A binder for this site on phage antitermination protein Q from Hahella faces a mixed chemical problem. Aromatic and aliphatic side chains lie among acidic and basic ones on the helices, next to a glycine-containing loop. Covering the nonpolar patches risks stripping water from nearby charges without giving them a partner. The starting design was a 64-residue helical minibinder. All structures and effects on binding described here were computed, and only experiments could confirm them.

Target: MTDSILLDVTRDWLVRYGRWVRAGGVLPRFERVETCLDDYDGSELLTDDQALIVDKALALLSRVQPFEGKAIKWAYIDRREIRVIARDLGRSYGAARELLRMGECIMSGLLQPHLPTHLLVDRVRNGR

Starting binder: MDKELLKELKENKDFYSTVEQRMLLKELKEKGMIKELKELLEKAKKNPDSAYFVRFIREVIEEA

Backbone model:
């Protein structure tokens, strides 16, 4: 059984990750390995550390499940609609939707150890 | 190998993270392969694969 809250949080991180990539992201610097961490939590962007976690997880997905990885990149970085993704893959709308959903499920498993558990609990509990 | 790296970006870029893609593009620039980067840019523009990859190439080419 897929945890719908986990999937919702995963989708939120993927949206924020896409914004991070489109905003330029952190350019790799071979001469500088140290990053000054700023704990200021901008609600619309992931921190660089969070985004790098997503970036690595997405690369792994793409190596193991290339079409699901491509669907995720197109949906969340390029912000293509499923209809456009289907056309670009040469597949039906339903097939493209399934690729995207499978990609999201796999990403949720890869990201789960890094997601804020207290936010998941707070969203489920109401007045307890 | 310079040509091997370029081939990887042309054929298999989707197997790399965006950070890795940008690192590989920067390595090509550091090796003086600006002509090859411009060719890759033009190819990427014609392929609707990813708008962000076009931006990554342009950024690397324009980097001082």
């Amino acid at each position: 059984m897929t945890d719908s809250i986990l999937l919702d949080v995963t989708r939120d991180w993927l949206v924020r990750y896409g914004r991070w990539v489109r905003a330029g992201g952190v350019l790799p610097r071979f001469e500088r390995v140290e990053t000054c961490l700023d704990d200021y939590d901008g609600s619309e962007l992931l921190t660089d550390d969070q985004a790098l976690i997503v970036d690595k997880a997405l690369a792994l997905l793409s190596r193991v499940q290339p079409f699901e990885g491509k669907a995720i990149k197109w949906a969340y970085i390029d912000r293509r609609e499923i209809r456009v993704i289907a056309r670009d893959l040469g597949r039906s709308y339903g097939a493209a939707r399934e690729l995207l959903r499978m990609g999201e499920c796999i990403m949720s498993g890869l990201l789960q150890p890094h997601l804020p558990t207290h936010l998941l609990v707070d969203r489920v509990r109401n007045g307890r | 190998m310079d040509k091997e790296l370029l081939k990887e970006l042309k054929e298999n870029k989707d197997f790399y993270s965006t950070v890795e893609q940008r690192m590989l593009l920067k390595e090509l620039k550091e090796k003086g392969m600006i002509k090859e980067l411009k060719e890759l840019l033009e190819k990427a523009k014609k392929n609707p694969d990813s708008a962000y990859f076009v931006r990554f190439i342009r950024e690397v080419i324009e980097e001082a």

Each variant was made from the template, meaning the best design up to that point, and compared with it. Edits always refer to the binder. The first variant, K13P+R22K, changed the binder's first and second helices. Neither old residue had contacts that could be assigned, because the starting design could not be placed reliably on the target. The pair was predicted to be harmless but no help, and the template stayed. Placement remained uncertain, so the effect of a proline, which tends to disrupt the middle of a helix, could not be read from the interface.

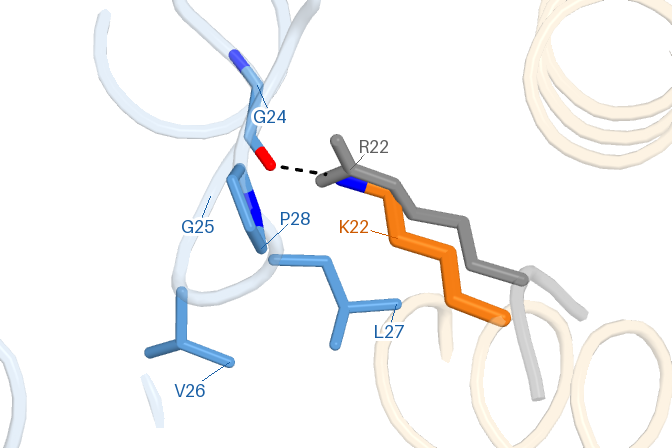
R22K is shown near target G24, G25, V26, L27 and P28, with the old side chain gray, the new one orange and target residues blue, as in all the close-ups. Throughout, dashed lines are the polar contacts of just the one model drawn; the text follows the consensus of the predictions, so the two can differ.

R22K was next made alone, exchanging the same arginine, with no known partner, for another long cation. It ranked level with the template and was not kept. The lysine formed a hydrogen bond to the backbone of target G24, which apparently was too little to improve the design.

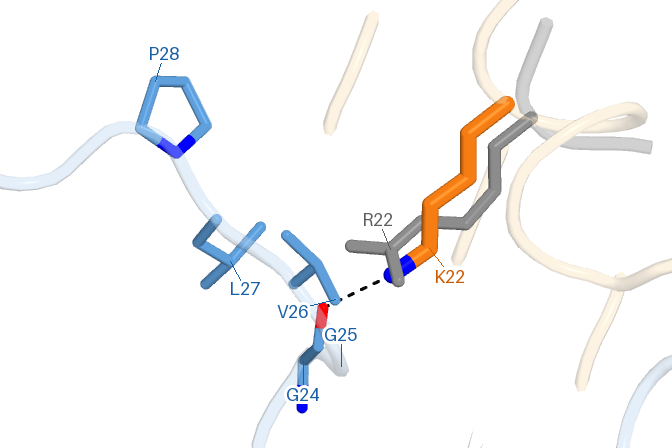
R22K is shown beside the target loop from G24 to P28.

R22N replaced that arginine with a short, neutral amide. Again the ranking was essentially unchanged, and the template stayed. The binder still lacked a dependable placement, and at this stage neither charge nor length at position 22 seemed to matter much.

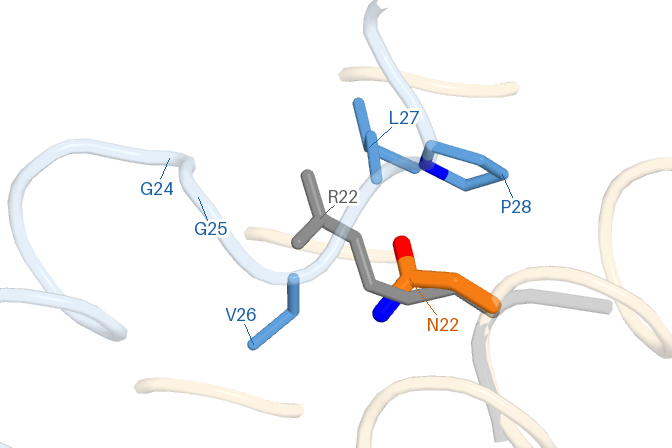
R22N is shown with target G24, G25, V26, L27 and P28.

Y52N removed an aromatic ring from the binder's fourth helix, where the tyrosine's contacts were likewise undefined. This variant ranked lower and was dropped. No trustworthy complex emerged to explain why, although asparagine offers much less nonpolar surface than tyrosine and is less suited to a helix.

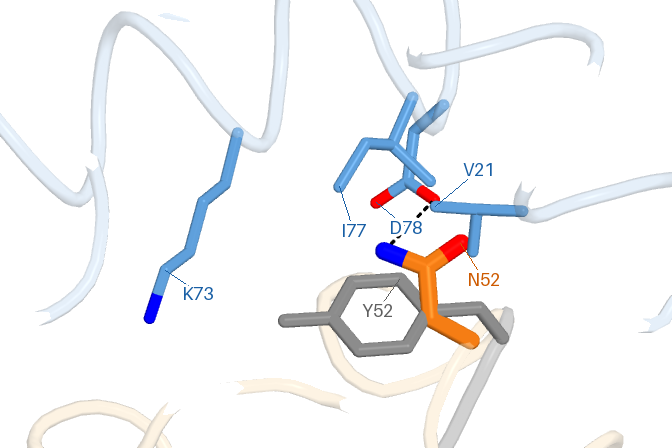
Y52N is shown near target V21, K73, I77 and D78.

D14H+E20F+D49I replaced acidic residues in the first helix, the second helix and a loop, none with an established target partner. The combination was predicted to be harmful and was set aside. It made the binder less negative and more hydrophobic, but the docking stayed unresolved and no single edit could be blamed.

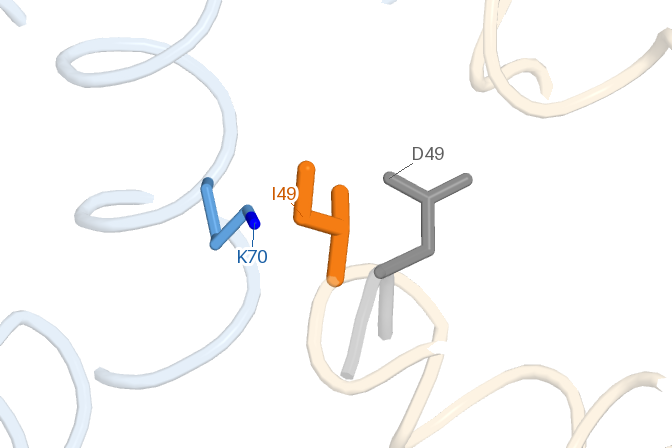
D49I is shown near target K70, with the old binder superimposed on the new pose.

D14R+F15L+E20F reversed a charge and removed a ring in the first helix, and put a ring in the second. The old residues again had no assignable contacts. It ranked worse than the starting design, which remained the template. This variant had no reliable placement either. It shared E20F with the previous one, but that edit was never tested alone.

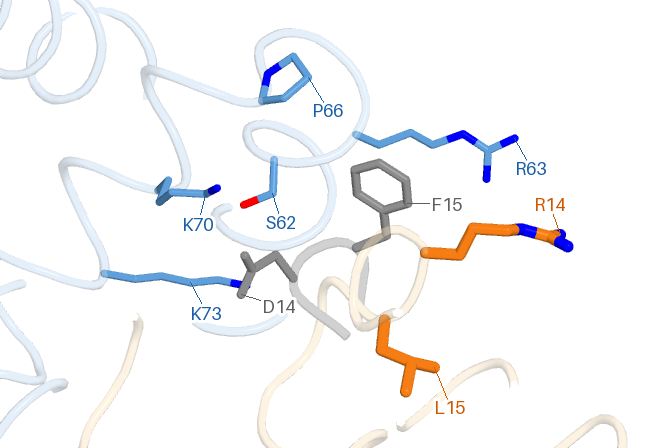
F15L and D14R are shown with target S62, R63, P66, K70 and K73.

F15Q+P48K exchanged a phenylalanine in the first helix and a loop proline, both without defined contacts, for flexible polar residues. The variant ranked higher and became the template. An interface could now be described: binder Q15 lay against target R63, and the backbone of binder K48 hydrogen-bonded to target R80. Glutamine may have suited that charged surface, or removing proline may have freed the loop to approach the target. Their contributions could not be separated.

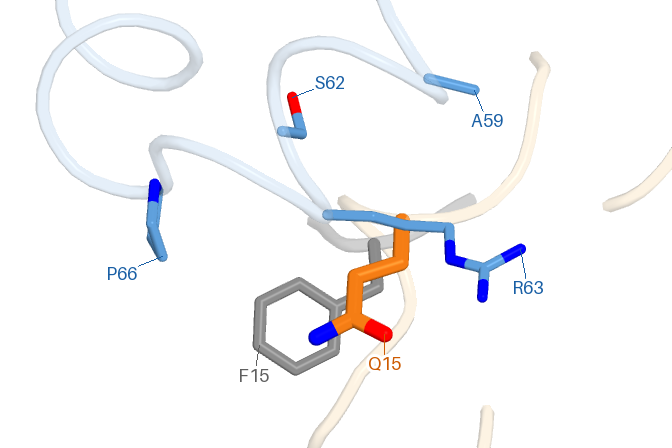
F15Q is shown with target A59, S62, R63 and P66.

T18P changed the beginning of the second helix. In the new template, the threonine rested against target D55 and hydrogen-bonded to it through both side chain and backbone. The edit was predicted to be very helpful and was carried forward. Proline gave up those bonds and settled against target V21 and L58. Nearby, binder S17 gained contact with target A59, and the backbone of binder Y16 bonded to target K73. Binder D14 lost its salt bridge to target K73 and moved against target K70, while binder Q15 left target R63. Proline is well tolerated in a helix's first turn, and here it probably both stiffened the segment and filled a nonpolar patch, which outweighed the lost polar contacts.

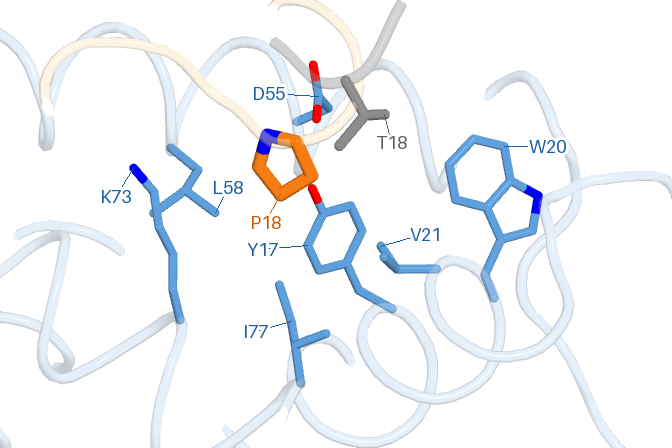
T18P is shown among target Y17, W20, V21, D55, L58, K73 and I77.

R55K altered an arginine in the fourth helix that hydrogen-bonded to the backbone of target V21 and R22 and leaned against that same target arginine. The lysine version ranked better and became the template. It kept only the bond to the backbone of target R22. A smaller cationic group may have reached that backbone with less crowding against another positive side chain. The contacts did not fully explain the gain, however, since binder K13 also came close to the like charge of target K70.

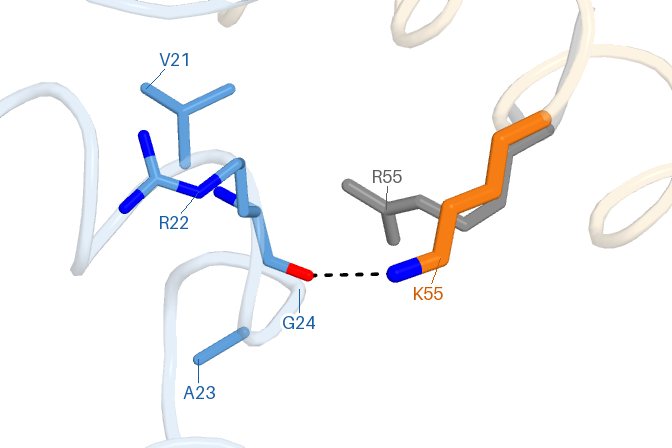
R55K is shown beside target V21, R22, A23 and G24.

Y52N+V54I made two changes in the fourth helix. Binder Y52 now covered target V21 and I77 and bonded to target D78 through its backbone, whereas binder V54 had no persistent contact. The pair ranked lower and was discarded. Asparagine reached only target I77, and the isoleucine found no regular partner. The bonds from binder K48 to target R80 and from binder S50 to target W74 disappeared, as did the close approach of binder K13 to target K70. Loss of the ring was the likelier cause, since Y52N alone had also ranked lower on the starting design.

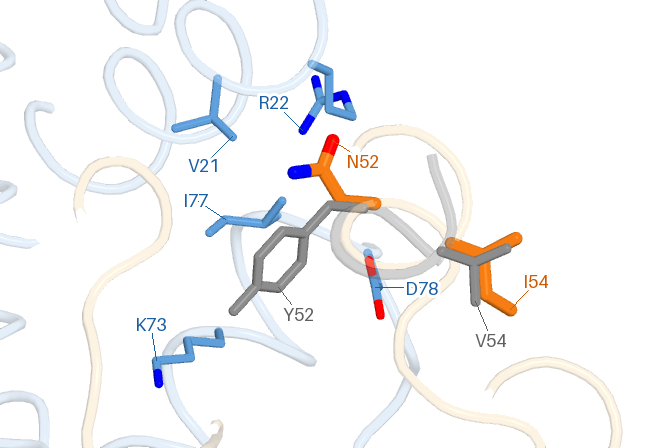
Y52N and V54I are shown with target V21, R22, K73, I77 and D78.

D14H+R22Q+S50M involved three separate parts of the binder. Its D14 lay against target K70 in a salt bridge and made a backbone bond to target K73. Its R22 had no lasting contact, and its loop residue S50 hydrogen-bonded to target W74 and D78. Together the edits were predicted to be helpful, and all three entered the template. Histidine kept only the backbone bond. Glutamine bonded to the backbone of target G24 and V26 and rested on that valine, while methionine lay across target K70, K73 and W74. Binder K13 no longer sat close to target K70, and binder K48 lost its bond to target R80. An amide can both donate and accept hydrogen bonds, which suits an exposed loop backbone, and methionine can fit against a tryptophan and the hydrocarbon stems of lysines. Both were plausible sources of the gain, but no edit was isolated.

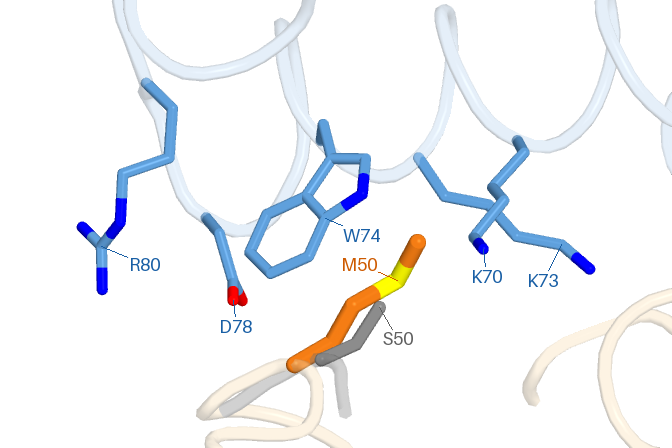
S50M is shown with target K70, K73, W74, D78 and R80.

In S17R+Q21N+M50F, the loop serine being replaced hydrogen-bonded to target D55 and fitted against it and target A59. Binder Q21 only grazed target K73, and binder M50 covered target K70, K73 and W74. This variant ranked far worse and was rejected. The binder could no longer be placed with confidence. Arginine may have been too large for the serine's space despite the neighboring acid, or a rigid ring may have fitted less well than methionine, but no contacts were available to decide.

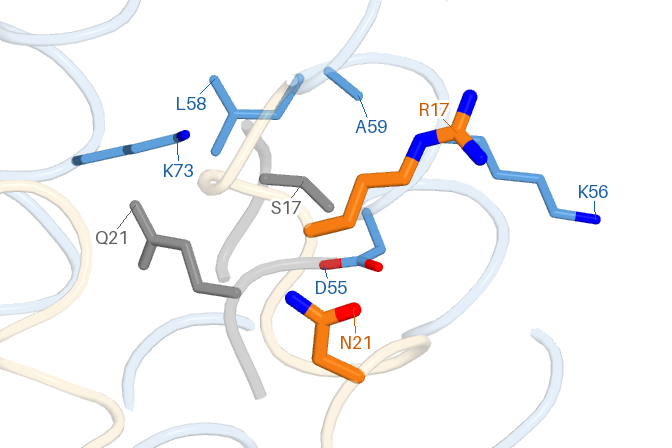
S17R and Q21N are shown near target D55, K56, L58, A59 and K73.

E20Q+M50S+E59R removed the binder's salt bridge from E20 to target R63, restored serine in place of the methionine over target K70, K73 and W74, and reversed the charge of binder E59, which just brushed target G24. It ranked lower, leaving the template unchanged. The glutamine only skimmed target D55 and A59, and the serine bonded to target D78. The arginine bonded to the backbone of target A23 and touched target L27, while binder F56 and E63 gained contact with target L27 and P28, respectively. Binder Y52 traded its backbone bond to target D78 for simple contact. The additions along the target loop apparently did not repay the loss of the salt bridge and the methionine's coverage.

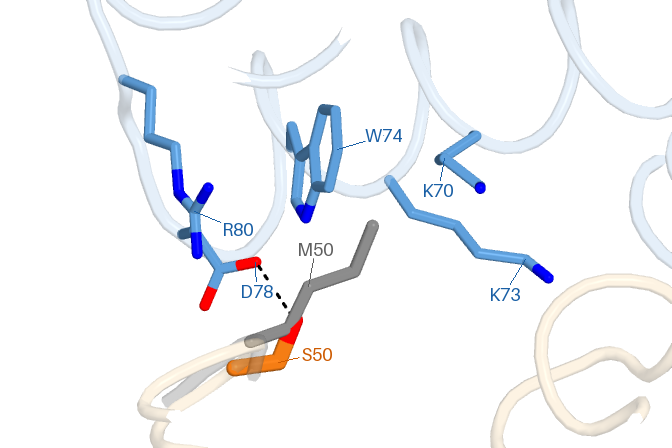
M50S is shown with target K70, K73, W74, D78 and R80.

H14R changed a first-helix residue whose only contact was a backbone bond to target K73. This single edit was predicted to be very harmful and was not kept. The binder shifted, leaving the arginine in marginal contact with target R63. Binder S17 no longer nestled against target D55, binder P18 left target L58, and the salt bridge from binder E20 to target R63 broke. New contacts from binder L25 to target L27, and from binder K48 to target R80 and D88, did not compensate. A long cation was probably repelled by target R63, K70 and K73, a neighborhood that had accommodated aspartate and the mostly neutral histidine.

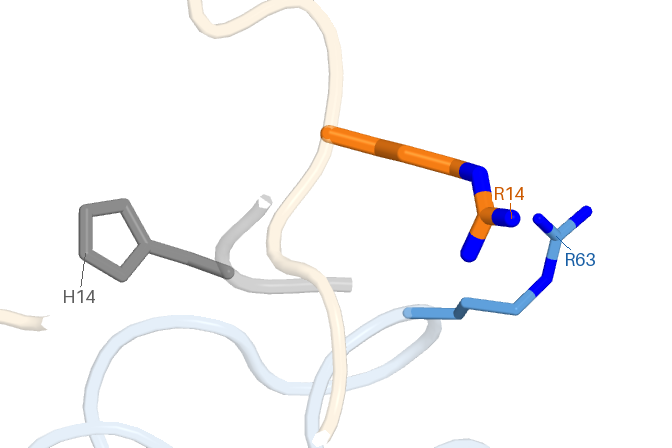
H14R is shown with target R63, with the old binder superimposed on the new pose.

V19I+M50S enlarged a second-helix valine and again exchanged the methionine over target K70, K73 and W74 for serine. The valine sat among target W20, V26, L52 and D55, with its backbone bonded to that aspartate. The variant ranked far lower and was dropped. The binder's position changed, and isoleucine retained the valine's contacts except for target V26. Serine bonded to target W74 and D78, while binder Y52 lost its backbone bond to target D78. The extra carbon may have overfilled a snug pocket, but the methionine's removal could also have contributed.

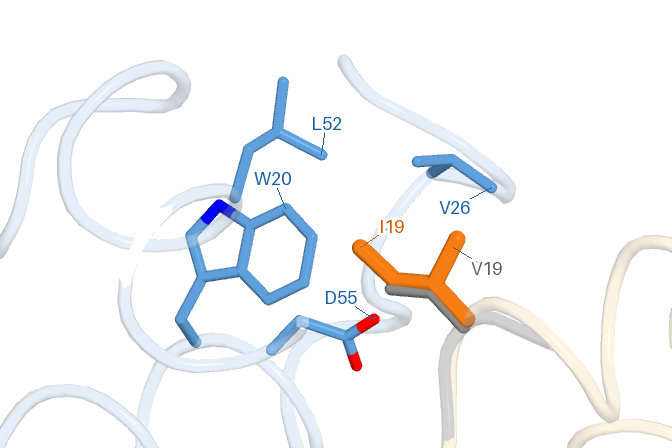
V19I is shown among target W20, V26, L52 and D55.

S17L+Q22H+Y52V replaced the serine bonded to target D55, the glutamine bonded to the backbone of target G24 and V26, and the tyrosine covering target V21 and I77. It ranked much worse, so the template stood. No credible placement remained. Leucine could not supply the serine's side-chain hydrogen bond, histidine had a different reach from glutamine, and valine offered less surface than tyrosine. Any or all of these could have unsettled the interface.

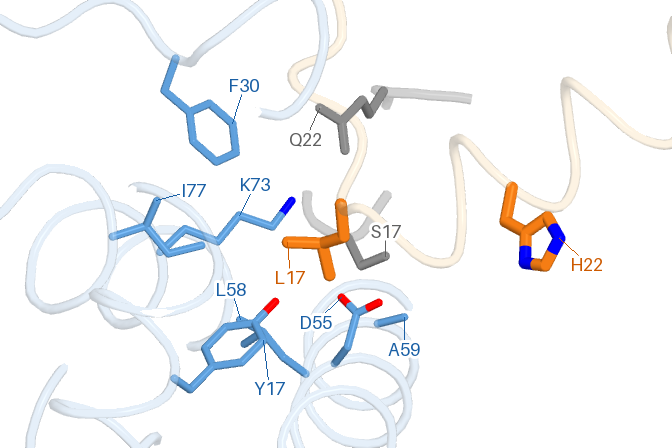
S17L and Q22H are shown near target Y17, F30, D55, L58, A59, K73 and I77.

The best design overall carried D14H+F15Q+T18P+R22Q+P48K+S50M+R55K. It ranked far higher than the start and had a confidently predicted interface.

Final binder: MDKELLKELKENKHQYSPVEQQMLLKELKEKGMIKELKELLEKAKKNKDMAYFVKFIREVIEEA

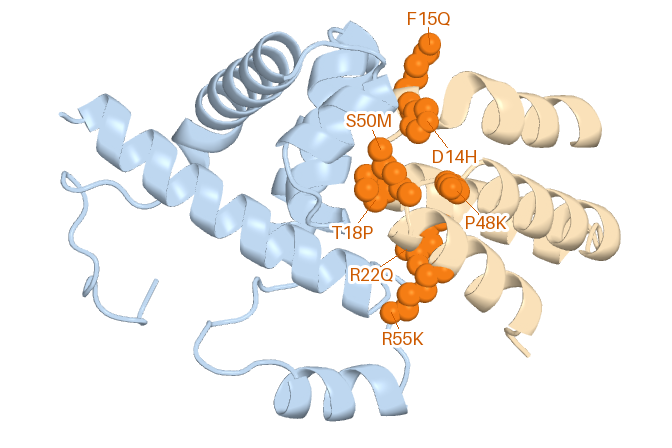
The whole final complex is shown with the target pale blue, the binder pale orange and the side chains that differ from the start as orange spheres.

The predictions favored a compact binder segment at the start of the second helix: a small hydrogen-bonding S17 at target D55, P18 against target V21 and L58, V19 among target W20, V26 and L52, and an acidic E20 facing target R63. The binder's Q22 amide engaged the target loop backbone, with binder K26 alongside target L27, while the backbones of binder H14 and Y16 held target K73. A second group of binder residues completed the interface: flexible, nonpolar M50 over target W74 and its neighboring lysines, aromatic Y52 and F56 at target V21, and K55 at the backbone of target R22. The backbones of binder A51 and Y52 bonded to target D78.

Single edits gave the clearest support for proline at binder position 18 and lysine over arginine at 55, and argued against arginine at 14 and asparagine at 52. Combined edits suggested, less firmly, avoiding larger residues at 17 and 19, loss of the acid at 20, and replacement of the methionine at 50. Overall, the predictions favored closely fitted nonpolar side chains, with polar groups placed to meet the target's backbone and charges, and no long cation pointing into its basic patch.